# Side-chain swaps in a minibinder for a gamma-butyrobetaine hydroxylase-like domain

The target is the gamma-butyrobetaine hydroxylase-like N-terminal domain-containing protein from Candidatus Marinimicrobia.

Target sequence: MHILDVQQFPTGLAIRWDDAKESFIEYKPLRDACPCANCSGESDIFGTKYFGIKRKKNEQSYHLVSVQKVGHYAIQLAWADKHDSGIYTYELLRQIDLSENAK

Starting binder: GIIVKLFYDPEDYVVILDIRMRGRRRIERARFVDDRWIVNFIINGHRWRAVIEIDRNDRASMILTDLNSGEIYTFREEDMEVILP

Predicted structure:
Amino acid sequence: MHILDVQQFPTGLAIRWDDAKESFIEYKPLRDACPCANCSGESDIFGTKYFGIKRKKNEQSYHLVSVQKVGHYAIQLAWADKHDSGIYTYELLRQIDLSENAK
Amino acid sequence: GIIVKLFYDPEDYVVILDIRMRGRRRIERARFVDDRWIVNFIINGHRWRAVIEIDRNDRASMILTDLNSGEIYTFREEDMEVILP
Repeated sequence: MHILDVQQFPTGLAIRWDDAKESFIEYKPLRDACPCANCSGESDIFGTKYFGIKRKKNEQSYHLVSVQKVGHYAIQLAWADKHDSGIYTYELLRQIDLSENAK
Repeated sequence: GIIVKLFYDPEDYVVILDIRMRGRRRIERARFVDDRWIVNFIINGHRWRAVIEIDRNDRASMILTDLNSGEIYTFREEDMEVILP
């Protein structure tokens, strides 16, 4: 499955899929599902030394700056707190959308 | 166990590693260096390195190293889910 269109809205990311479905994912669940190591709060013993306690997300952590396609399978998101290492596969985006709709 | 999914896009020259292990998930874009695809990530305070080779028949293999402990895991094509366009 692929994304036909992605649009940034003030509160979330709108996605139109090639199977005619549409998704809207709010920035908080989108940012909280970031699969990179920095977002999990993990660190090595020599780098950022404080697992899960060092850096509190702020208002800028949930402000999306840009979306960039990565091949045919993913997008990369950049946030106003300068976090830009998050790669979201289309599979992951669909999983996040389904999880939020089940609430 | 360790669950490995590779997304290989030869048209755009992209490899994405989606790995689940030790209760964590990481999705990372690999860098192409010296004919190999390399991913570095952190899980549970350890640094990991995945070295991925894709041969001319689009068959993938991966060596996963825990850089803190020195443990090495080897994955052949049949040990992974490899996704092509």

All structures and binding changes here are computed predictions, not laboratory measurements.

## The target's Ile87–Leu92 surface and Asp44

If I introduce Lys5Asn + Ile27Met + Ile42Thr into the binder, does predicted binding go down?

Prediction: Yes, it drops, and the starting design remains the incumbent, the best so far. Binder Lys5 forms a salt bridge with target Glu91, binder Ile27 rests against target Pro35, Ile87, Thr89 and Leu92, and binder Ile42 only grazes the interface. The candidate cannot be placed reliably on the target. Losing the charge pair or reshaping the hydrophobic contact could each be responsible.

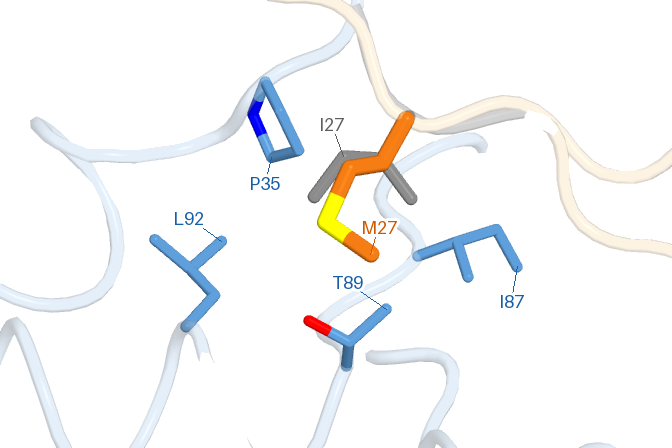
Ile27Met is laid onto the earlier pose, with the old side chain gray, the new one orange, and target Pro35, Ile87, Thr89 and Leu92 blue. Each close-up shows one of several predicted models, with close polar atoms joined by dashes; the discussion ignores those that don't recur across predictions.

In the computational model, does Lys5Glu + Arg24Thr + Ile27Trp tighten or loosen the complex?

Prediction: It loosens the complex, and no dependable binding arrangement emerges. The first two swaps remove salt bridges to target Glu91 and Glu42. Binder Glu5 might also repel target Glu91, and tryptophan may be too bulky at position 27, but these effects cannot be separated.

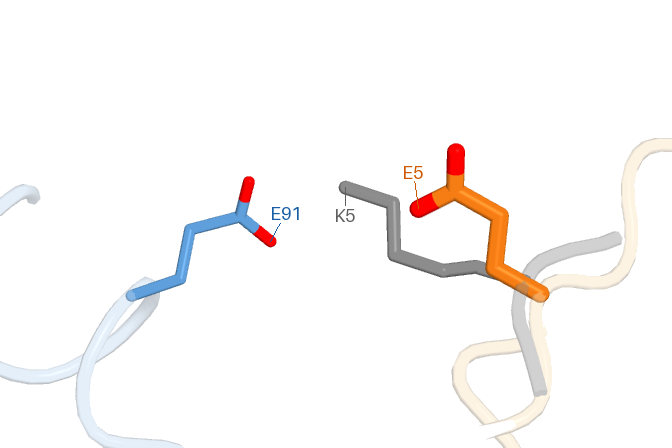
Lys5Glu is overlaid on the earlier pose beside target Glu91.

True or false: Arg47Tyr strengthens predicted binding.

Prediction: False; modelled binding gets weaker. Binder Arg47 lies against target Asp44, whereas the tyrosine candidate's placement is uncertain. A positive side chain plausibly suits that acidic neighbor better than a neutral ring.

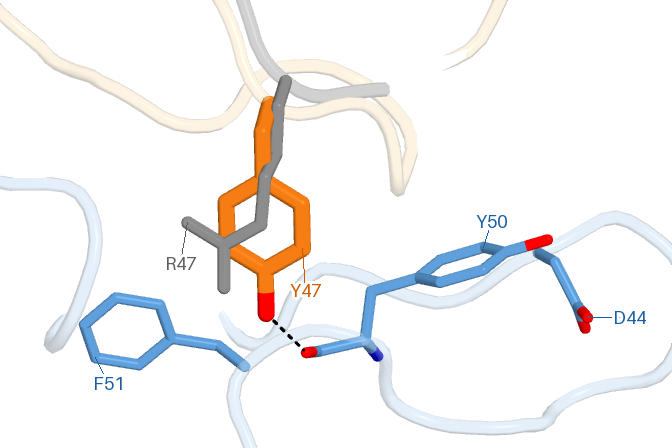
Arg47Tyr is shown with target Asp44, Tyr50 and Phe51.

## Around target Ala37 and Ser40

Would Arg24Tyr + Arg26Met + Glu28Gln be expected to bind better or worse than the incumbent?

Prediction: Neither; about the same, so the incumbent stays. Both binder arginines give up salt bridges to target Glu42, and position 26 loses its hydrogen bond to target Ser40. In exchange, binder Met26 and Gln28 touch target Ala37, while target Ser40 gains a contact with binder Tyr24 and a hydrogen bond with the backbone of binder Arg25. Gains and losses appear to cancel.

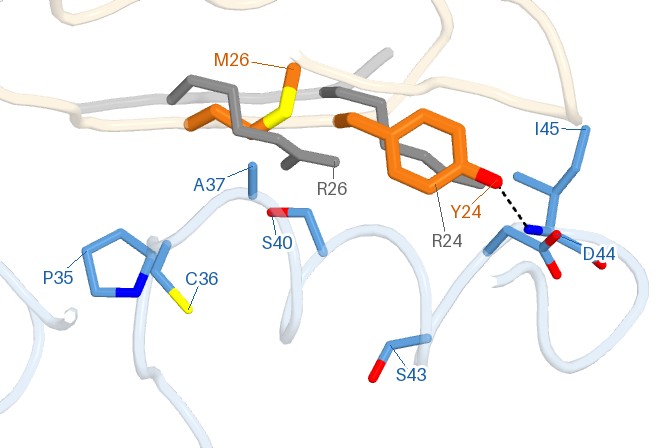
Arg26Met and Arg24Tyr appear with target Ala37, Ser40 and nearby residues.

If I introduce Arg26Phe alone, does predicted binding go down?

Prediction: No, it goes up, and this candidate becomes the incumbent. Binder Phe26 keeps the contact with target Ala37 but gives up arginine's bonds to target Ser40 and Glu42. The backbone of binder Arg25 now bonds to that serine, although binder Arg24 and Arg25 lose their salt bridges. A nonpolar ring against the small alanine seems worth more than these charge pairs.

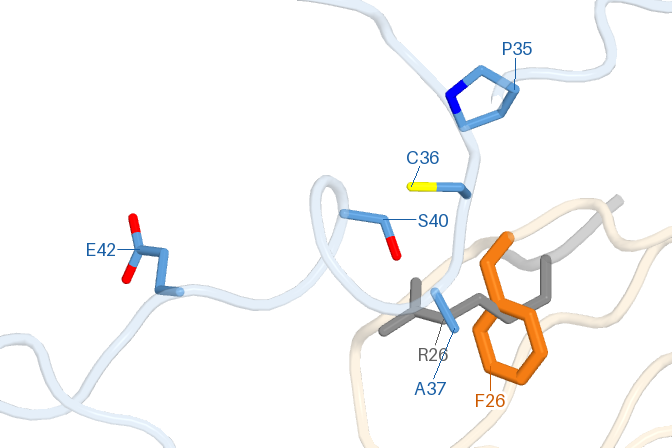
Arg26Phe is shown with target Pro35, Cys36, Ala37, Ser40 and Glu42.

Does Phe7Arg + Phe26Arg + Arg29Ala tighten or loosen the modelled complex?

Prediction: It loosens the complex greatly, leaving no trustworthy placement. In the incumbent, binder Phe7 covers target Tyr73 and Thr89, and binder Arg29 lies along target Val70 and Ile87. Besides undoing the favorable Phe26 swap, the candidate puts a charge at one packing position and shortens another, probably compounding the loss.

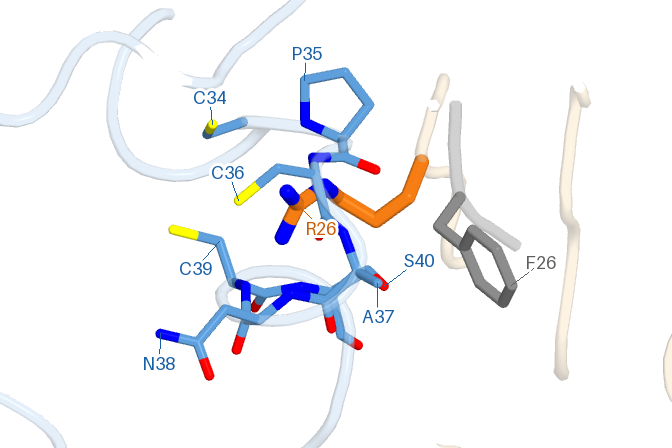
Phe26Arg is overlaid on the earlier pose beside target Cys34 through Ser40.

True or false: Val14Thr + Phe26Arg + Ile27Met strengthens predicted binding.

Prediction: False; computed binding gets much weaker, and the new contacts are uncertain. The swaps make binder Val14 polar where it meets target Val70, remove the ring from target Ala37, and replace binder Ile27, whose backbone bonds to that of target Pro35. Only the arginine has been compared in isolation, and it is less favorable than phenylalanine.

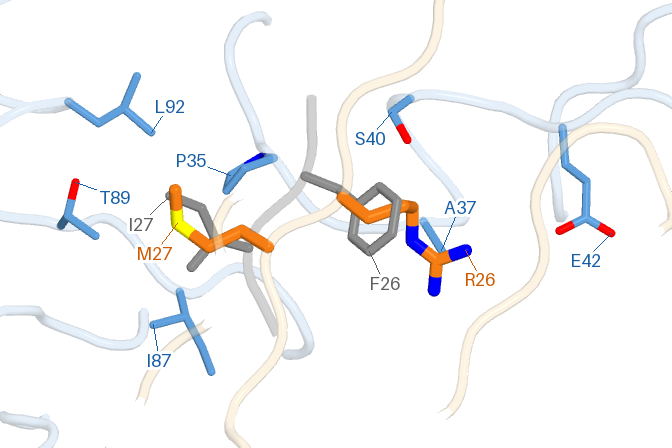
Ile27Met and Phe26Arg appear with target Pro35, Ala37, Ile87 and their neighbors.

Would Phe26Tyr be expected to bind better or worse than the incumbent?

Prediction: Worse. Adding just a hydroxyl to the ring beside target Ala37 leaves the binder without a reliable docking position. Aromatic character alone is apparently insufficient; the hydroxyl may lack room or a hydrogen-bond partner.

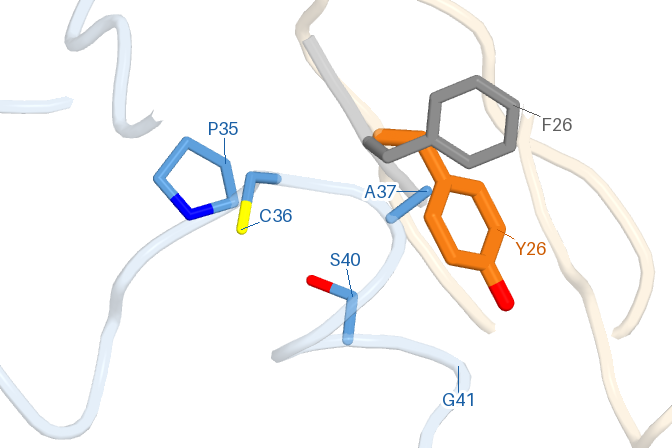
Phe26Tyr is shown with target Pro35, Cys36, Ala37, Ser40 and Gly41.

## The target's Gly71–Tyr73 segment and Pro35

If I introduce Phe7Leu + Ile63Thr + Glu71Val, does predicted binding go down?

Prediction: No, it rises, and all three swaps carry forward. Binder Leu7 still touches target Tyr73 but no longer Thr89, while binder positions 63 and 71 make no consistent target contact before or after. Binder Ile16 regains contact with target Val70, and the salt bridge to target Glu91 passes from binder Lys5 to Arg25. The smaller leucine may let the sheet settle differently, though no swap is isolated.

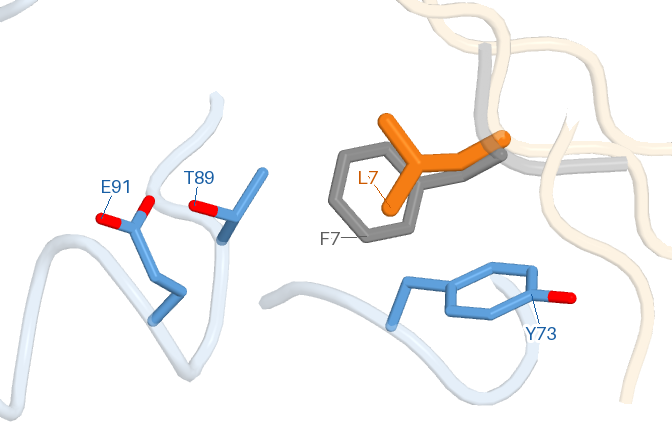
Phe7Leu appears with target Tyr73, Thr89 and Glu91.

In the model, does Asp12Thr + Phe26Gln + Ile27Leu tighten or loosen the complex?

Prediction: It loosens the complex sharply, with no clear bound arrangement. In the incumbent, binder Asp12 touches target Gly71, while binder Phe26 and Ile27 cover target Ala37, Pro35 and the Ile87 surface. Polar glutamine and differently branched leucine may fit this largely nonpolar area poorly.

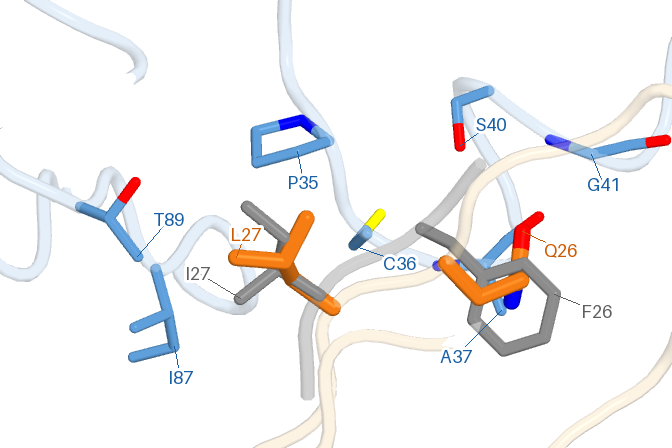
Ile27Leu and Phe26Gln are overlaid on the earlier pose near target Pro35, Ala37, Ile87 and Thr89.

## The target's Ile45–Phe46 loop and the binder's sheet

True or false: Met21Phe + Phe41Tyr + Glu77Asn strengthens predicted binding.

Prediction: True, modelled binding improves, making this the incumbent. Binder Met21 has no steady target partner, but Phe21 reaches target Ile45 and Phe46, a natural hydrophobic match. Binder Ile19 and Ile2 join that patch, and binder Arg20 pairs with target Glu91, while binder Ile83 and Leu84 lose contacts with target Tyr73. Binder Tyr41 still touches target Ala37, and position 77 stays out of contact. This candidate alone cannot apportion the credit.

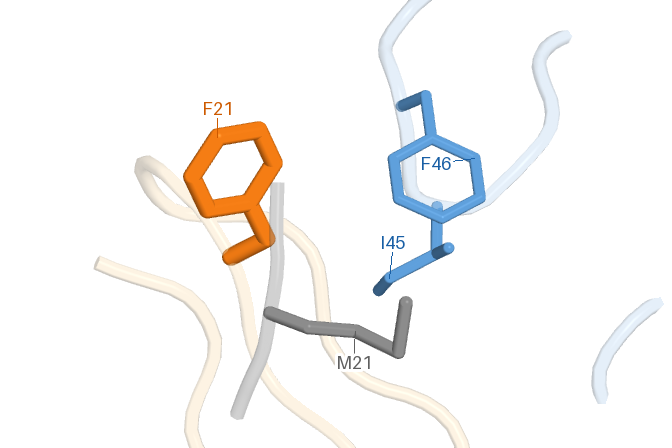
Met21Phe is shown with target Ile45 and Phe46.

Would Arg29Gly be expected to bind better or worse than the incumbent?

Prediction: Far worse. Binder Arg29 lies across target Val70 and Ile87, whereas glycine only brushes the latter. Binder Arg24 also loses its hold on target Ile45 and Gly47. Arginine's long stem probably serves as hydrophobic packing, and flexible glycine may also unsettle the strand carrying both binder positions.

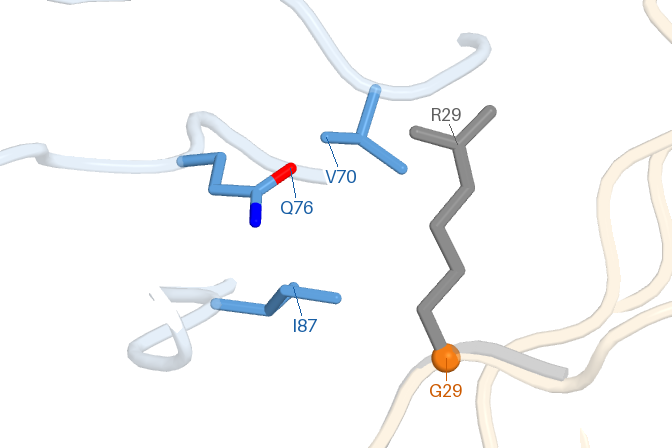
Arg29Gly appears with target Val70, Gln76 and Ile87.

If I introduce Tyr41Phe, does predicted binding go down?

Prediction: Yes, it drops. Either ring touches target Ala37, but without the hydroxyl, binder Ile2, Ile19 and Arg20 lose their respective contacts with target Phe46, Ile45 and Glu91. This reversal isolates a contribution from binder Tyr41. Its direct contact does not explain the benefit, which may come from positioning other residues.

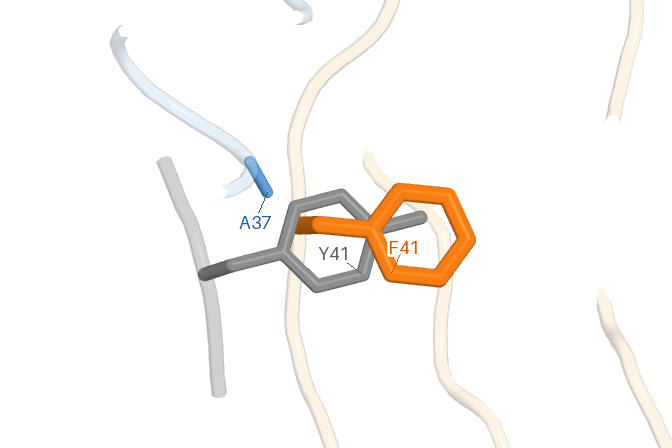
Tyr41Phe is shown beside target Ala37.

Does Ile83Val tighten or loosen the modelled complex?

Prediction: Neither; it is essentially unchanged, and the incumbent keeps Ile83. Both residues hydrogen-bond through their backbone to target Tyr73, and valine also rests against it. A backbone interaction plausibly tolerates this small trim.

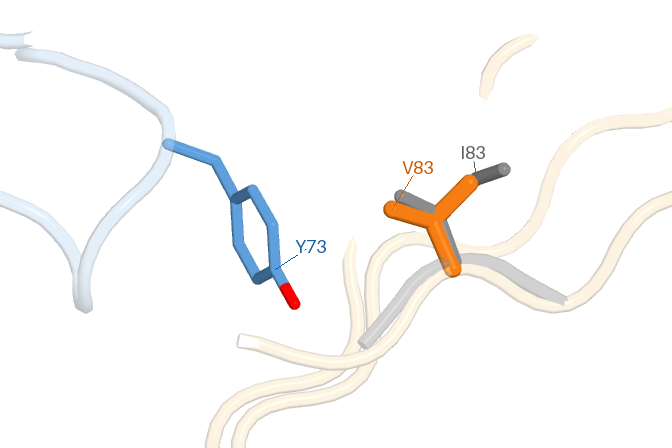
Ile83Val is shown beside target Tyr73.

True or false: Leu7Tyr + Arg24Ala + Leu64Ile strengthens predicted binding.

Prediction: False; computed binding weakens greatly, and the candidate cannot be positioned with confidence. In the incumbent, binder Arg24 bonds to the backbone of target Ile45 and lies against it and Gly47, a reach that alanine lacks. The other swaps reshape contacts with target Tyr73 and Phe46, so any of the three may contribute.

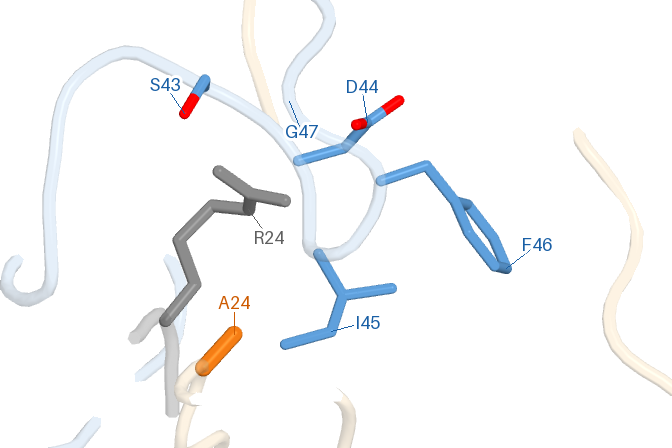
Arg24Ala is overlaid on the earlier pose beside target Ser43 through Gly47.

## Target Cys36, Ala37 and Val70

Would Val14Ile + Ile19Val + Glu28Ala be expected to bind better or worse than the incumbent?

Prediction: Much worse. Binder Glu28 touches target Cys36 and hydrogen-bonds to the backbone of target Ala37; alanine does neither. Binder Val19 retains target Ile45, and binder Ile14 retains target Val70 but loses Gly71. Binder Asp9 and Asp12 also lose contacts with target His72 and Gly71, so the cost may come from either region.

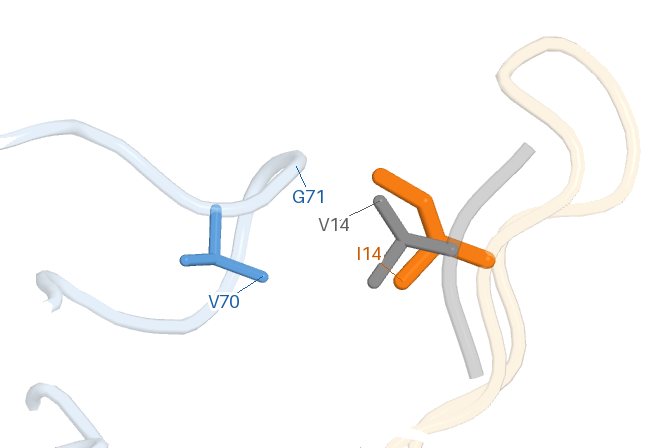
Val14Ile appears with target Val70 and Gly71.

If I introduce Glu28Ser + Asp66Ser + Ile83Leu, does predicted binding go down?

Prediction: Yes, it drops steeply. Binder Ser28 loses glutamate's contacts with target Cys36 and Ala37, presumably because it is too short. Binder position 66 gives up a faint contact with target Tyr50, binder Leu83 keeps the backbone bond to target Tyr73, and binder Arg24 loses its bond to target Ile45. Two large losses now implicate removing Glu28, though neither isolates it.

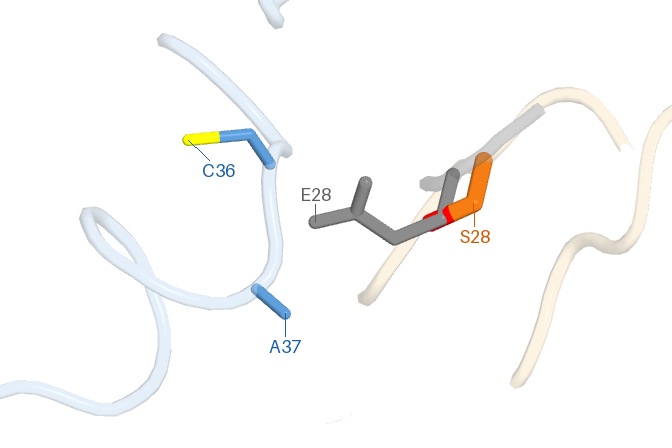
Glu28Ser appears with target Cys36 and Ala37.

## What this target wants from a binder

The best design carries Phe7Leu + Met21Phe + Arg26Phe + Phe41Tyr + Ile63Thr + Glu71Val + Glu77Asn and is predicted to bind far better than the start, with a confidently modelled interface.

Final binder: GIIVKLLYDPEDYVVILDIRFRGRRFIERARFVDDRWIVNYIINGHRWRAVIEIDRNDRASMTLTDLNSGVIYTFRNEDMEVILP

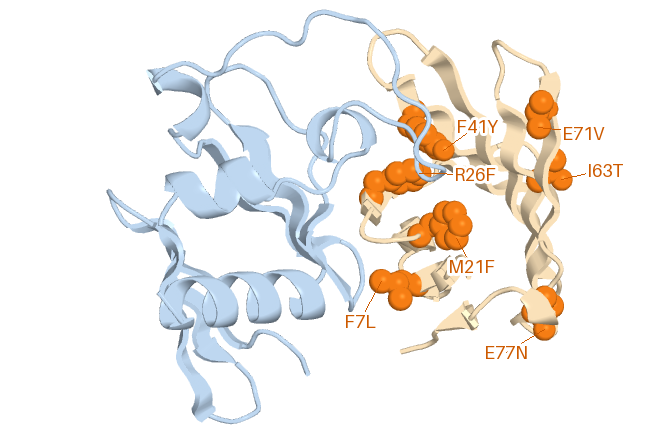
The final complex shows the target in pale blue and the binder in pale orange, with side chains that differ from the start as orange spheres.

The predictions favor a binder sheet that covers the target's nonpolar patches. Single swaps give the firmest support: binder Phe26 and Tyr41 against target Ala37, and the long binder Arg29 across target Val70 and Ile87.

Grouped swaps suggest, less firmly, hydrophobic binder residues at three more sites: Phe21 on target Ile45 and Phe46, Ile27 between target Pro35 and Ile87, and Leu7 on target Tyr73. They also favor polar side chains long enough to reach the target backbone, as binder Arg24 and Glu28 do.

The predictions disfavor arginine or tyrosine at binder position 26, glycine at 29, phenylalanine at 41 and tyrosine in place of Arg47. Every candidate that replaces Ile27 or shortens Glu28 also fares worse, always alongside other swaps. Individual salt bridges appear more expendable, since some vanish even as predicted binding improves.